Ranking variants of a minibinder against CbpM

The target is the chaperone modulatory protein CbpM from Maricaulis.

Target sequence: MSENLTANEIIDAVAALTAERLTTYIEIGIIMPIQGEAGPLFAPVDCARLQLICELEQSHELADEALEMVMSLVDQLHSARADLQALGAAVDAQPVAVREQVLAAWRARRGG

Starting binder: SRERRRYRRAFIAVLLSALAVVAKNGMGPAERREAERIVREAYRAGKLTELNFRQAMRFVDVLEAIPSMSYEESIQELRRFLKQVREENEAA

Folding the sequences together gives this model.
Amino acid sequence: MSENLTANEIIDAVAALTAERLTTYIEIGIIMPIQGEAGPLFAPVDCARLQLICELEQSHELADEALEMVMSLVDQLHSARADLQALGAAVDAQPVAVREQVLAAWRARRGG
Amino acid sequence: SRERRRYRRAFIAVLLSALAVVAKNGMGPAERREAERIVREAYRAGKLTELNFRQAMRFVDVLEAIPSMSYEESIQELRRFLKQVREENEAA
Repeated sequence: MSENLTANEIIDAVAALTAERLTTYIEIGIIMPIQGEAGPLFAPVDCARLQLICELEQSHELADEALEMVMSLVDQLHSARADLQALGAAVDAQPVAVREQVLAAWRARRGG
Repeated sequence: SRERRRYRRAFIAVLLSALAVVAKNGMGPAERREAERIVREAYRAGKLTELNFRQAMRFVDVLEAIPSMSYEESIQELRRFLKQVREENEAA
């Protein structure tokens, strides 16, 4: 039931966000709108991202390149967790002997 | 002041270094130890105020909690942490 937002809607939903700043974030690639027929659309999760981005920038401690780095690392953190969970589930679905072989091999690669 | 900006930049660099360890490797005992080492080394080198050191150690706790959260929850937790840091810095 969550629907994508127009630019005006997301600017209204995110404190301190302006049209100028939103354009900048799109240009540097930290927000990637969906191309709609009447203009850009933004996923509901983009509100949370924009809130964090605006707060980081408002501190005046982060340049645009640092903003991009922070958001990339946050995305990597979430993606790595999801990948590990999916891998764990796949291993857990195997017979015990296979699971034990995988775990032994994994420990050997980590050195213990 | 110029010195205050140096501490702030070092603080942010330490937070980003800790985040990078966890983002690249996942959170586990080794990654927590490495994140703590980064914070302690920066403090020992005189790059962090005592307040910033305590804040950076608290950030490591935040990073440890994030794997149990959804993406949106993780973002909100980071926002709460940053807001608290700003309020503490303003009160100091």

Every structure and outcome here comes from computer prediction, and none from a laboratory measurement.

1. The starting binder is the first template, the design that each round edits and is compared with. Its Leu16 touches the target's Val70, while its Tyr71 lies against target Val45, Arg49, Val74, Asp75 and His78, hydrogen bonding to Arg49 and Asp75. What happens with tyrosine in place of Leu16 and arginine in place of Tyr71? The pair ranks worse. The binder has no reliable predicted placement, and the effects of the two edits cannot be separated.

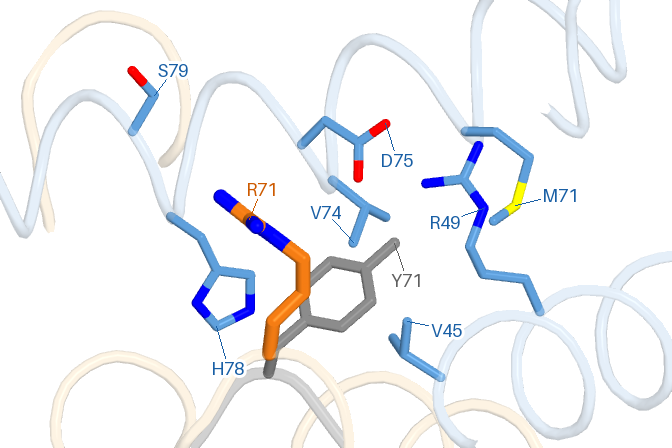
Arginine (orange) in place of binder Tyr71 (gray), with target residues including Arg49, Asp75 and His78 in blue. Here and below, any dashes link polar atoms that lie close in one sampled model; the text goes by what most predictions agree on, which may be fewer bonds.

2. The binder's Met69, in a loop, makes a backbone hydrogen bond to target Arg81, and its Ile75, on helix 4, touches target Ala48 and Leu52. How do serine in place of Met69 and valine in place of Ile75 fare? Together they are predicted to be harmful, and the docking becomes uncertain. Both remove nonpolar bulk, so either could be responsible.

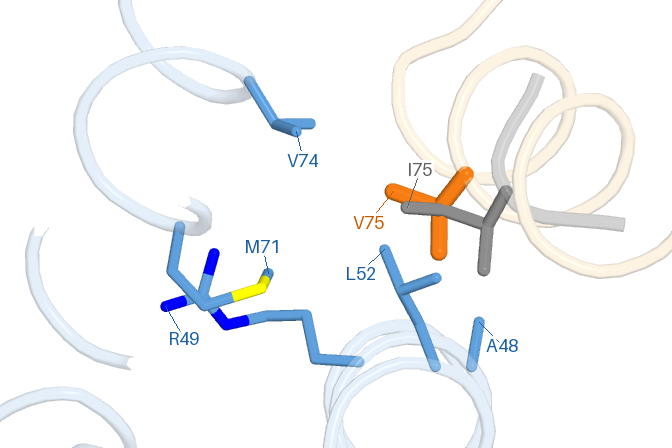
Valine in place of binder Ile75, near target Ala48, Arg49 and Leu52.

3. On helix 4, the binder's Tyr71 spans a patch from target Val45 to His78. What does threonine in place of Tyr71 do? It brings a predicted loss. No dependable complex emerges, but this short, branched side chain probably cannot reach across the patch.

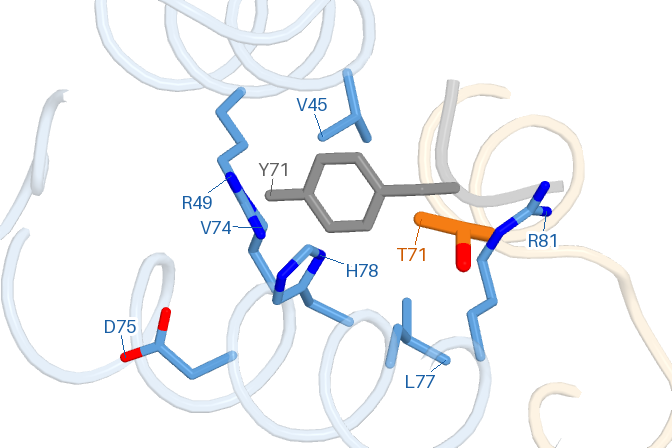
Threonine in place of binder Tyr71, near target Val45, Val74 and His78.

4. Given the hydrogen bonds from binder Tyr71 to target Arg49 and Asp75, how does asparagine in place of Tyr71 compare? This variant ranks worse, with its position on the target unresolved. An ability to hydrogen bond apparently does not make up for lost length and nonpolar surface.

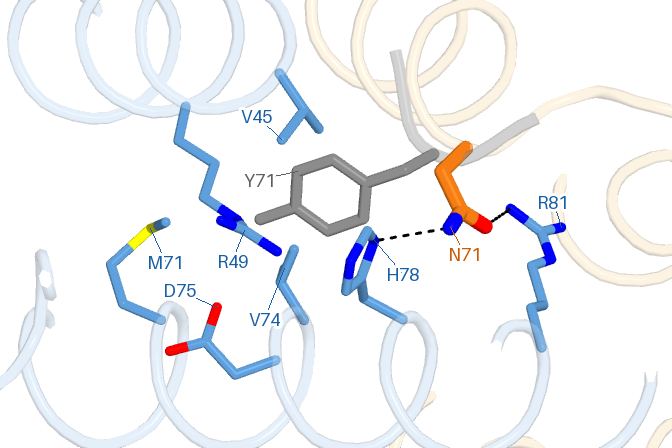
Asparagine in place of binder Tyr71, near target Arg49, Asp75 and His78.

5. The binder's Tyr71 offers the same patch both a ring and a hydroxyl. What follows from phenylalanine in place of Tyr71? The design is predicted to bind more weakly and cannot be placed with confidence. The hydroxyl may help seat a rigid ring beside the target's charged Arg49 and Asp75, though other kinds of side chain need not share that requirement.

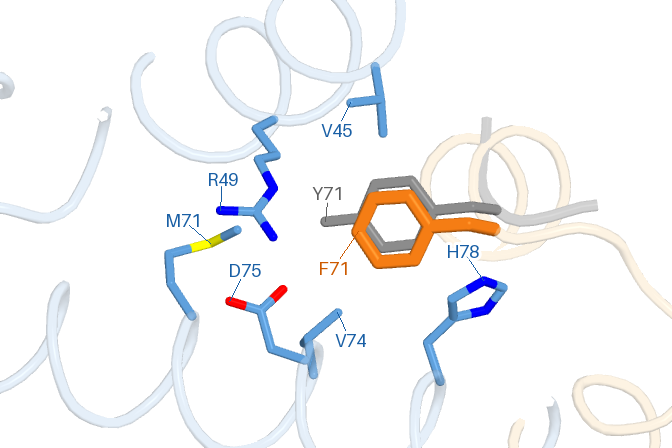
Phenylalanine in place of binder Tyr71, near target Arg49, Val74 and Asp75.

6. Ala23, on the binder's helix 1, rests against target Leu73. What is the effect of lysine in place of Ala23? The edit is predicted to be harmful. The modelled arrangement is unreliable, but a long, charged side chain plausibly fits poorly where a methyl group meets a leucine.

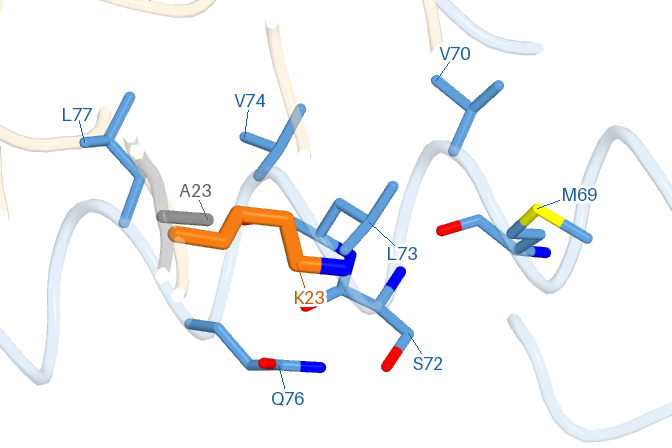
Lysine in place of binder Ala23, laid onto the template's pose near target Leu73, Gln76 and Leu77.

7. The binder's Met69 bonds through its backbone to target Arg81, and its Glu72, on helix 4, only grazes target Ala48. What comes of isoleucine in place of Met69 with arginine in place of Glu72? The combination ranks worse. Without a trustworthy structure, contacts cannot explain the loss or assign it to either edit.

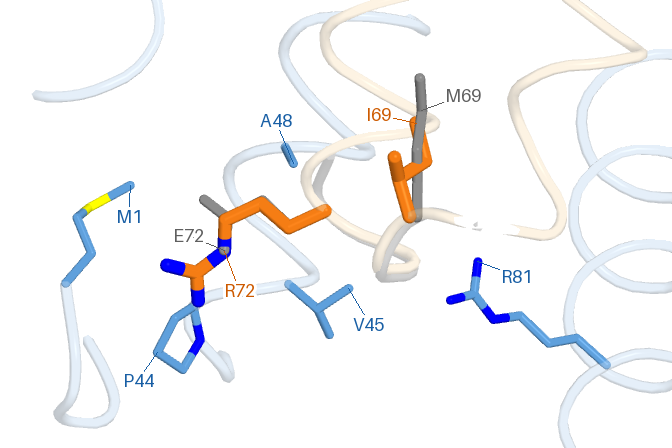
Isoleucine in place of binder Met69 and arginine in place of Glu72, near target Val45, Ala48 and Arg81.

8. Arg79, on the binder's helix 4, lies against target Gln51, Leu52 and Glu55, with a hydrogen bond to Gln51 and a salt bridge to Glu55. How does histidine in place of Arg79 fare? It ranks far better, and this design becomes the template. Histidine touches the same residues without either polar bond. Binder Leu19 now reaches target Leu77, while binder Tyr71 stops packing against target Arg49 and Val74, and binder Gln76 loses its hydrogen bond to target Gln51. A compact ring probably suits this surface better than a long, flexible cation, even at the cost of a salt bridge.

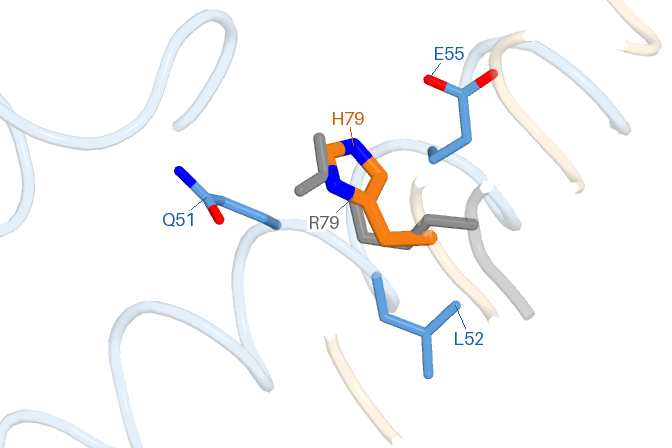
Histidine in place of binder Arg79, beside target Gln51, Leu52 and Glu55.

9. In this template, binder Glu72 touches target Val45. What does arginine in place of Glu72 do alone? It is predicted to be harmless, with no gain, so the template stays. Arginine keeps the contact, suggesting that charge matters little here. That points toward the edit at binder Met69 as the problem in round 7, although the templates differ.

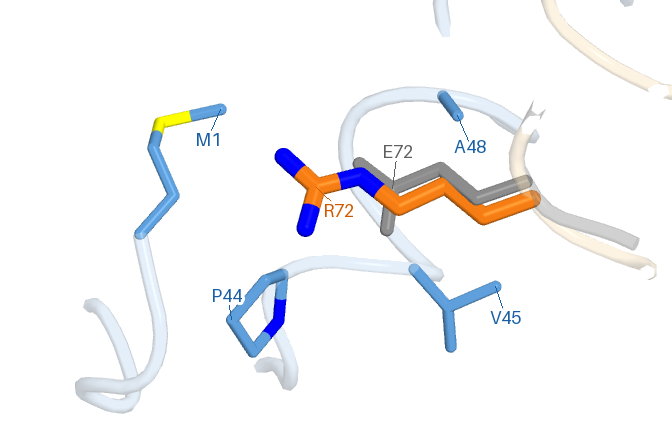
Arginine in place of binder Glu72, near target Pro44, Val45 and Ala48.

10. Further along helix 4, binder Leu82 meets target Leu56. What happens with lysine in place of Leu82? The result is a large predicted loss, with no credible docking. A likely cause is the cost of bringing a charge into a contact between two nonpolar side chains.

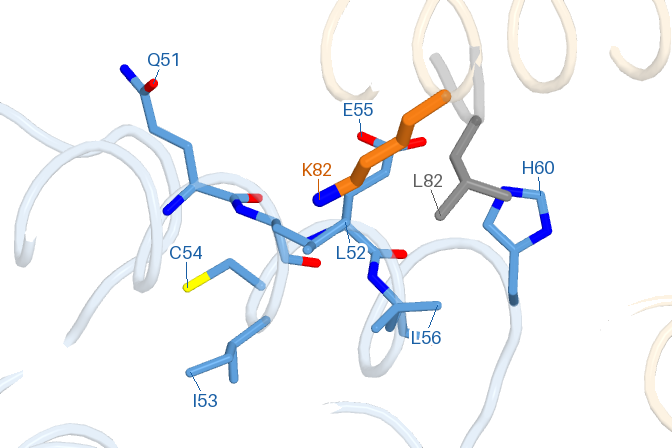
Lysine in place of binder Leu82, laid onto the template's pose near target Glu55, Leu56 and His60.

11. Ile66, on the binder's helix 3, touches target Leu77. How does tryptophan in place of Ile66 compare? It ranks worse. Tryptophan reaches target Val74 as well as Leu77, and binder Arg8 gains packing against target Glu61. However, the binder's Leu19, Ala23 and Leu78 lose touch with the target's Leu77, Gln76 and Val74, respectively. The bulky ring seems to make room for itself at its neighbours' expense.

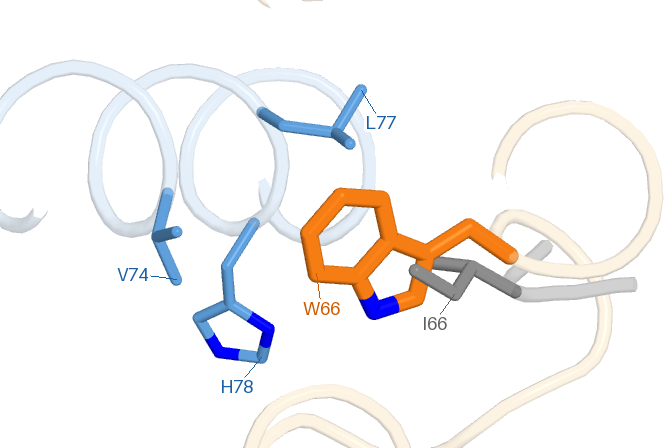
Tryptophan in place of binder Ile66, beside target Val74, Leu77 and His78.

12. The binder's His79 sits against target Gln51, Leu52 and Glu55. What follows from tyrosine in place of His79? The ranking is essentially unchanged, and histidine stays. Tyrosine covers the same residues, which suggests that the site favors a flat ring more than any chemistry peculiar to histidine.

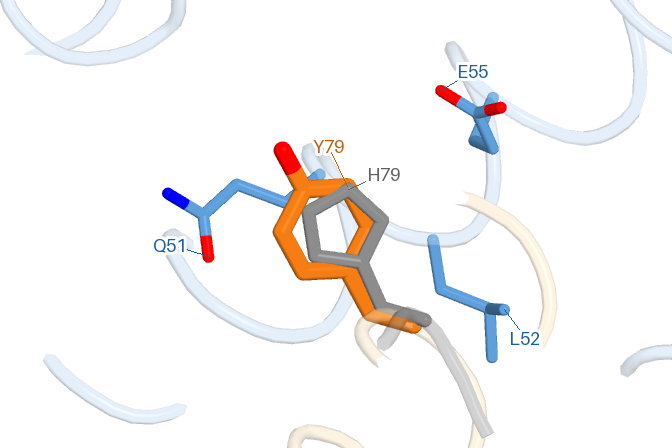
Tyrosine in place of binder His79, beside target Gln51, Leu52 and Glu55.

13. Binder Ile75 contacts target Ala48 and Leu52. What is the effect of leucine in place of Ile75? The variant is predicted to bind more tightly and becomes the template. Leucine keeps target Ala48 and trades Leu52 for Arg49, while binder Leu19 loses target Leu77. The two side chains are the same size, so the gain probably reflects shape, or leucine's greater preference for helices.

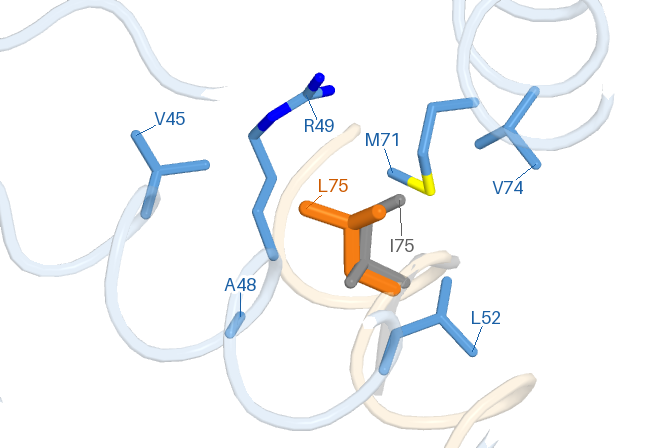
Leucine in place of binder Ile75, near target Ala48, Arg49 and Leu52.

14. The binder's Leu15, on helix 1, has no consistent target contact, and its Pro67, on helix 3, makes a backbone hydrogen bond to target Arg81. What comes of isoleucine in place of Leu15 and glutamine in place of Pro67? The pair ranks about level with the template and is not kept. Binder Ile15 still lacks a steady partner, and Gln67 retains the backbone bond, so neither side chain appears to contribute much.

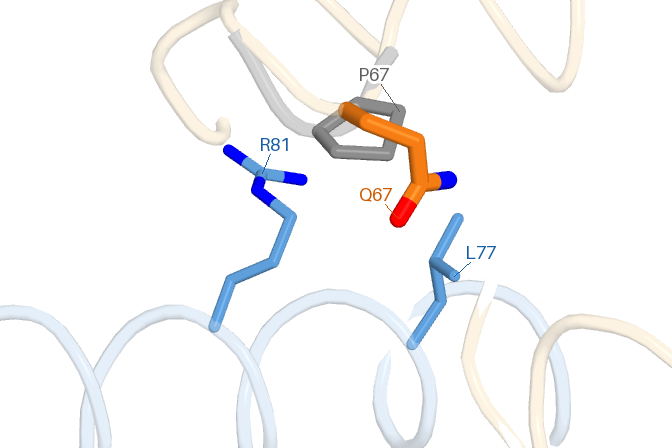
Glutamine in place of binder Pro67, near target Leu77 and Arg81.

15. Binder Leu82 now touches target Leu56 and His60. How does isoleucine in place of Leu82 fare? It ranks far worse. Isoleucine keeps target Leu56 but meets Glu55 instead of His60, and binder Lys83 also comes against that glutamate. Being nonpolar seems insufficient here: branching next to the backbone may alter how this stretch of helix sits.

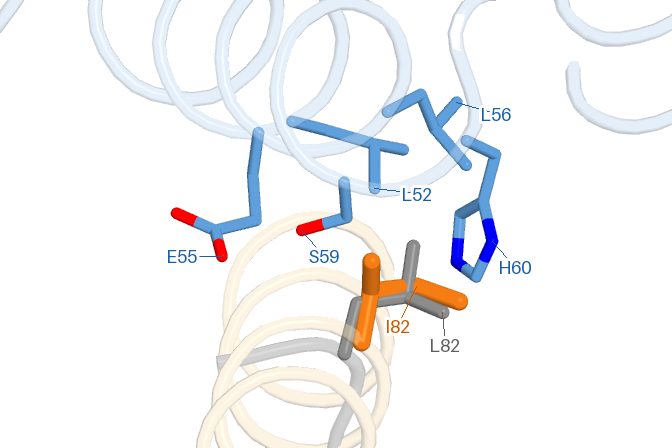
Isoleucine in place of binder Leu82, near target Glu55, Leu56 and His60.

16. With binder Glu72 still resting on target Val45, what does isoleucine in place of Glu72 do? The edit is predicted to be neutral, and glutamate stays. The contact persists, as it does with arginine, so this position appears to accept acidic, basic and nonpolar side chains alike.

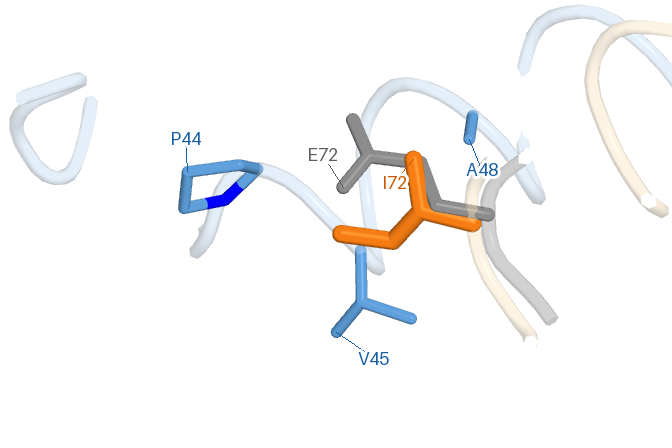
Isoleucine in place of binder Glu72, near target Pro44, Val45 and Ala48.

17. Binder Leu16 touches target Val70, while binder Tyr71 lies against target Val45 and His78 and hydrogen bonds to Arg49 and Asp75. What happens with isoleucine in place of Leu16 and methionine in place of Tyr71? The pair gives a predicted gain, and both edits enter the template. Binder Ile16 touches target Met69 and Val70, and binder Met71 lies along target Val74, Asp75 and His78. The binder's Leu19 and Glu72 gain target Leu77 and Pro44, respectively, while its Ala23 loses target Leu77 and its Pro67 loses the bond to target Arg81. Long, flexible methionine may fit well enough to do without hydrogen bonds, but neither edit can be credited alone.

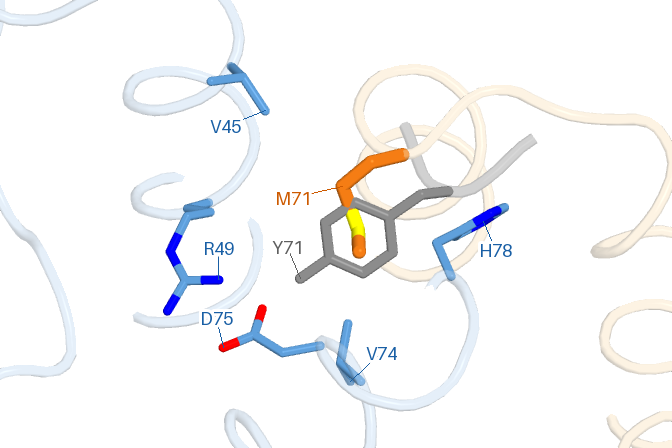
Methionine in place of binder Tyr71, near target Val74, Asp75 and His78.

18. The binder's Ile66 touches target Leu77, and its Leu78, on helix 4, bridges target Leu52 and Val74. How do tryptophan in place of Ile66 and glycine in place of Leu78 compare with the template? The design is predicted to bind far more weakly. Tryptophan touches target Val74 and Leu77, while glycine scarcely reaches target Leu52. Binder Met71 gains target Val45, and binder Leu19 loses target Leu77. Tryptophan alone ranks worse on an earlier template, and glycine probably adds to the loss by leaving a gap and loosening the helix.

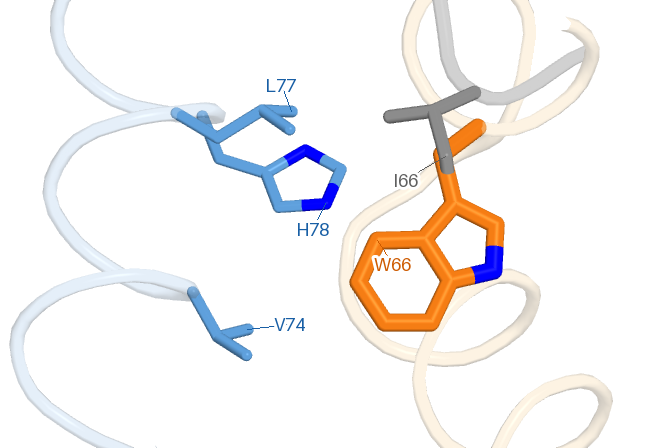
Tryptophan in place of binder Ile66, near target Val74, Leu77 and His78.

The best design overall comes from round 17. It carries Ile16, Met71, Leu75 and His79, ranks far better than the start, and has a confidently predicted interface.

Final binder: SRERRRYRRAFIAVLISALAVVAKNGMGPAERREAERIVREAYRAGKLTELNFRQAMRFVDVLEAIPSMSMEESLQELHRFLKQVREENEAA

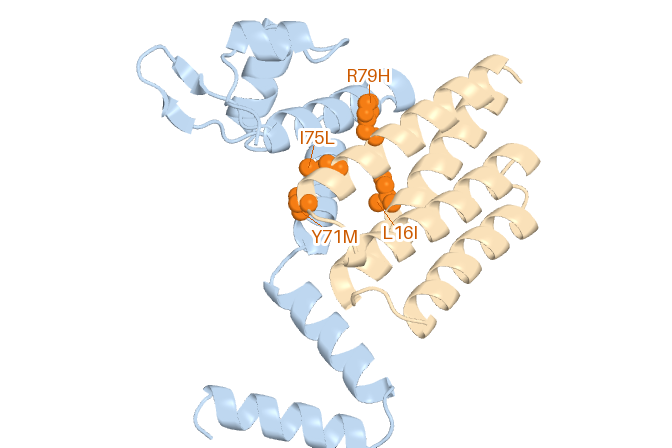
The whole final complex, with the target pale blue, the binder pale orange and side chains that differ from the start as orange spheres.

The predictions favor a binder that covers the target's helices with closely fitting, mostly nonpolar side chains. On binder helix 4, that means leucine at 75 against target Ala48 and Arg49, at 78 against target Leu52 and Val74, and at 82 against target Leu56 and His60. Binder position 79 favors a ring, histidine or tyrosine, over arginine. At binder position 71, methionine paired with Ile16 ranks best, and tyrosine outranks phenylalanine, threonine and asparagine.

The binder's Leu19, Ala20, Val22, Ala23 and Ile66 cover the patch formed by target Leu73 and Leu77. Its Arg8 and Arg86 form modelled salt bridges to target Glu61 and Glu55, respectively, though no round tests them. Binder positions 15, 67 and 72 tolerate the edits tried. The predictions argue against lysine at binder position 23, lysine or isoleucine at 82, tryptophan at 66 and, less certainly, glycine at 78 or replacing the binder's Met69.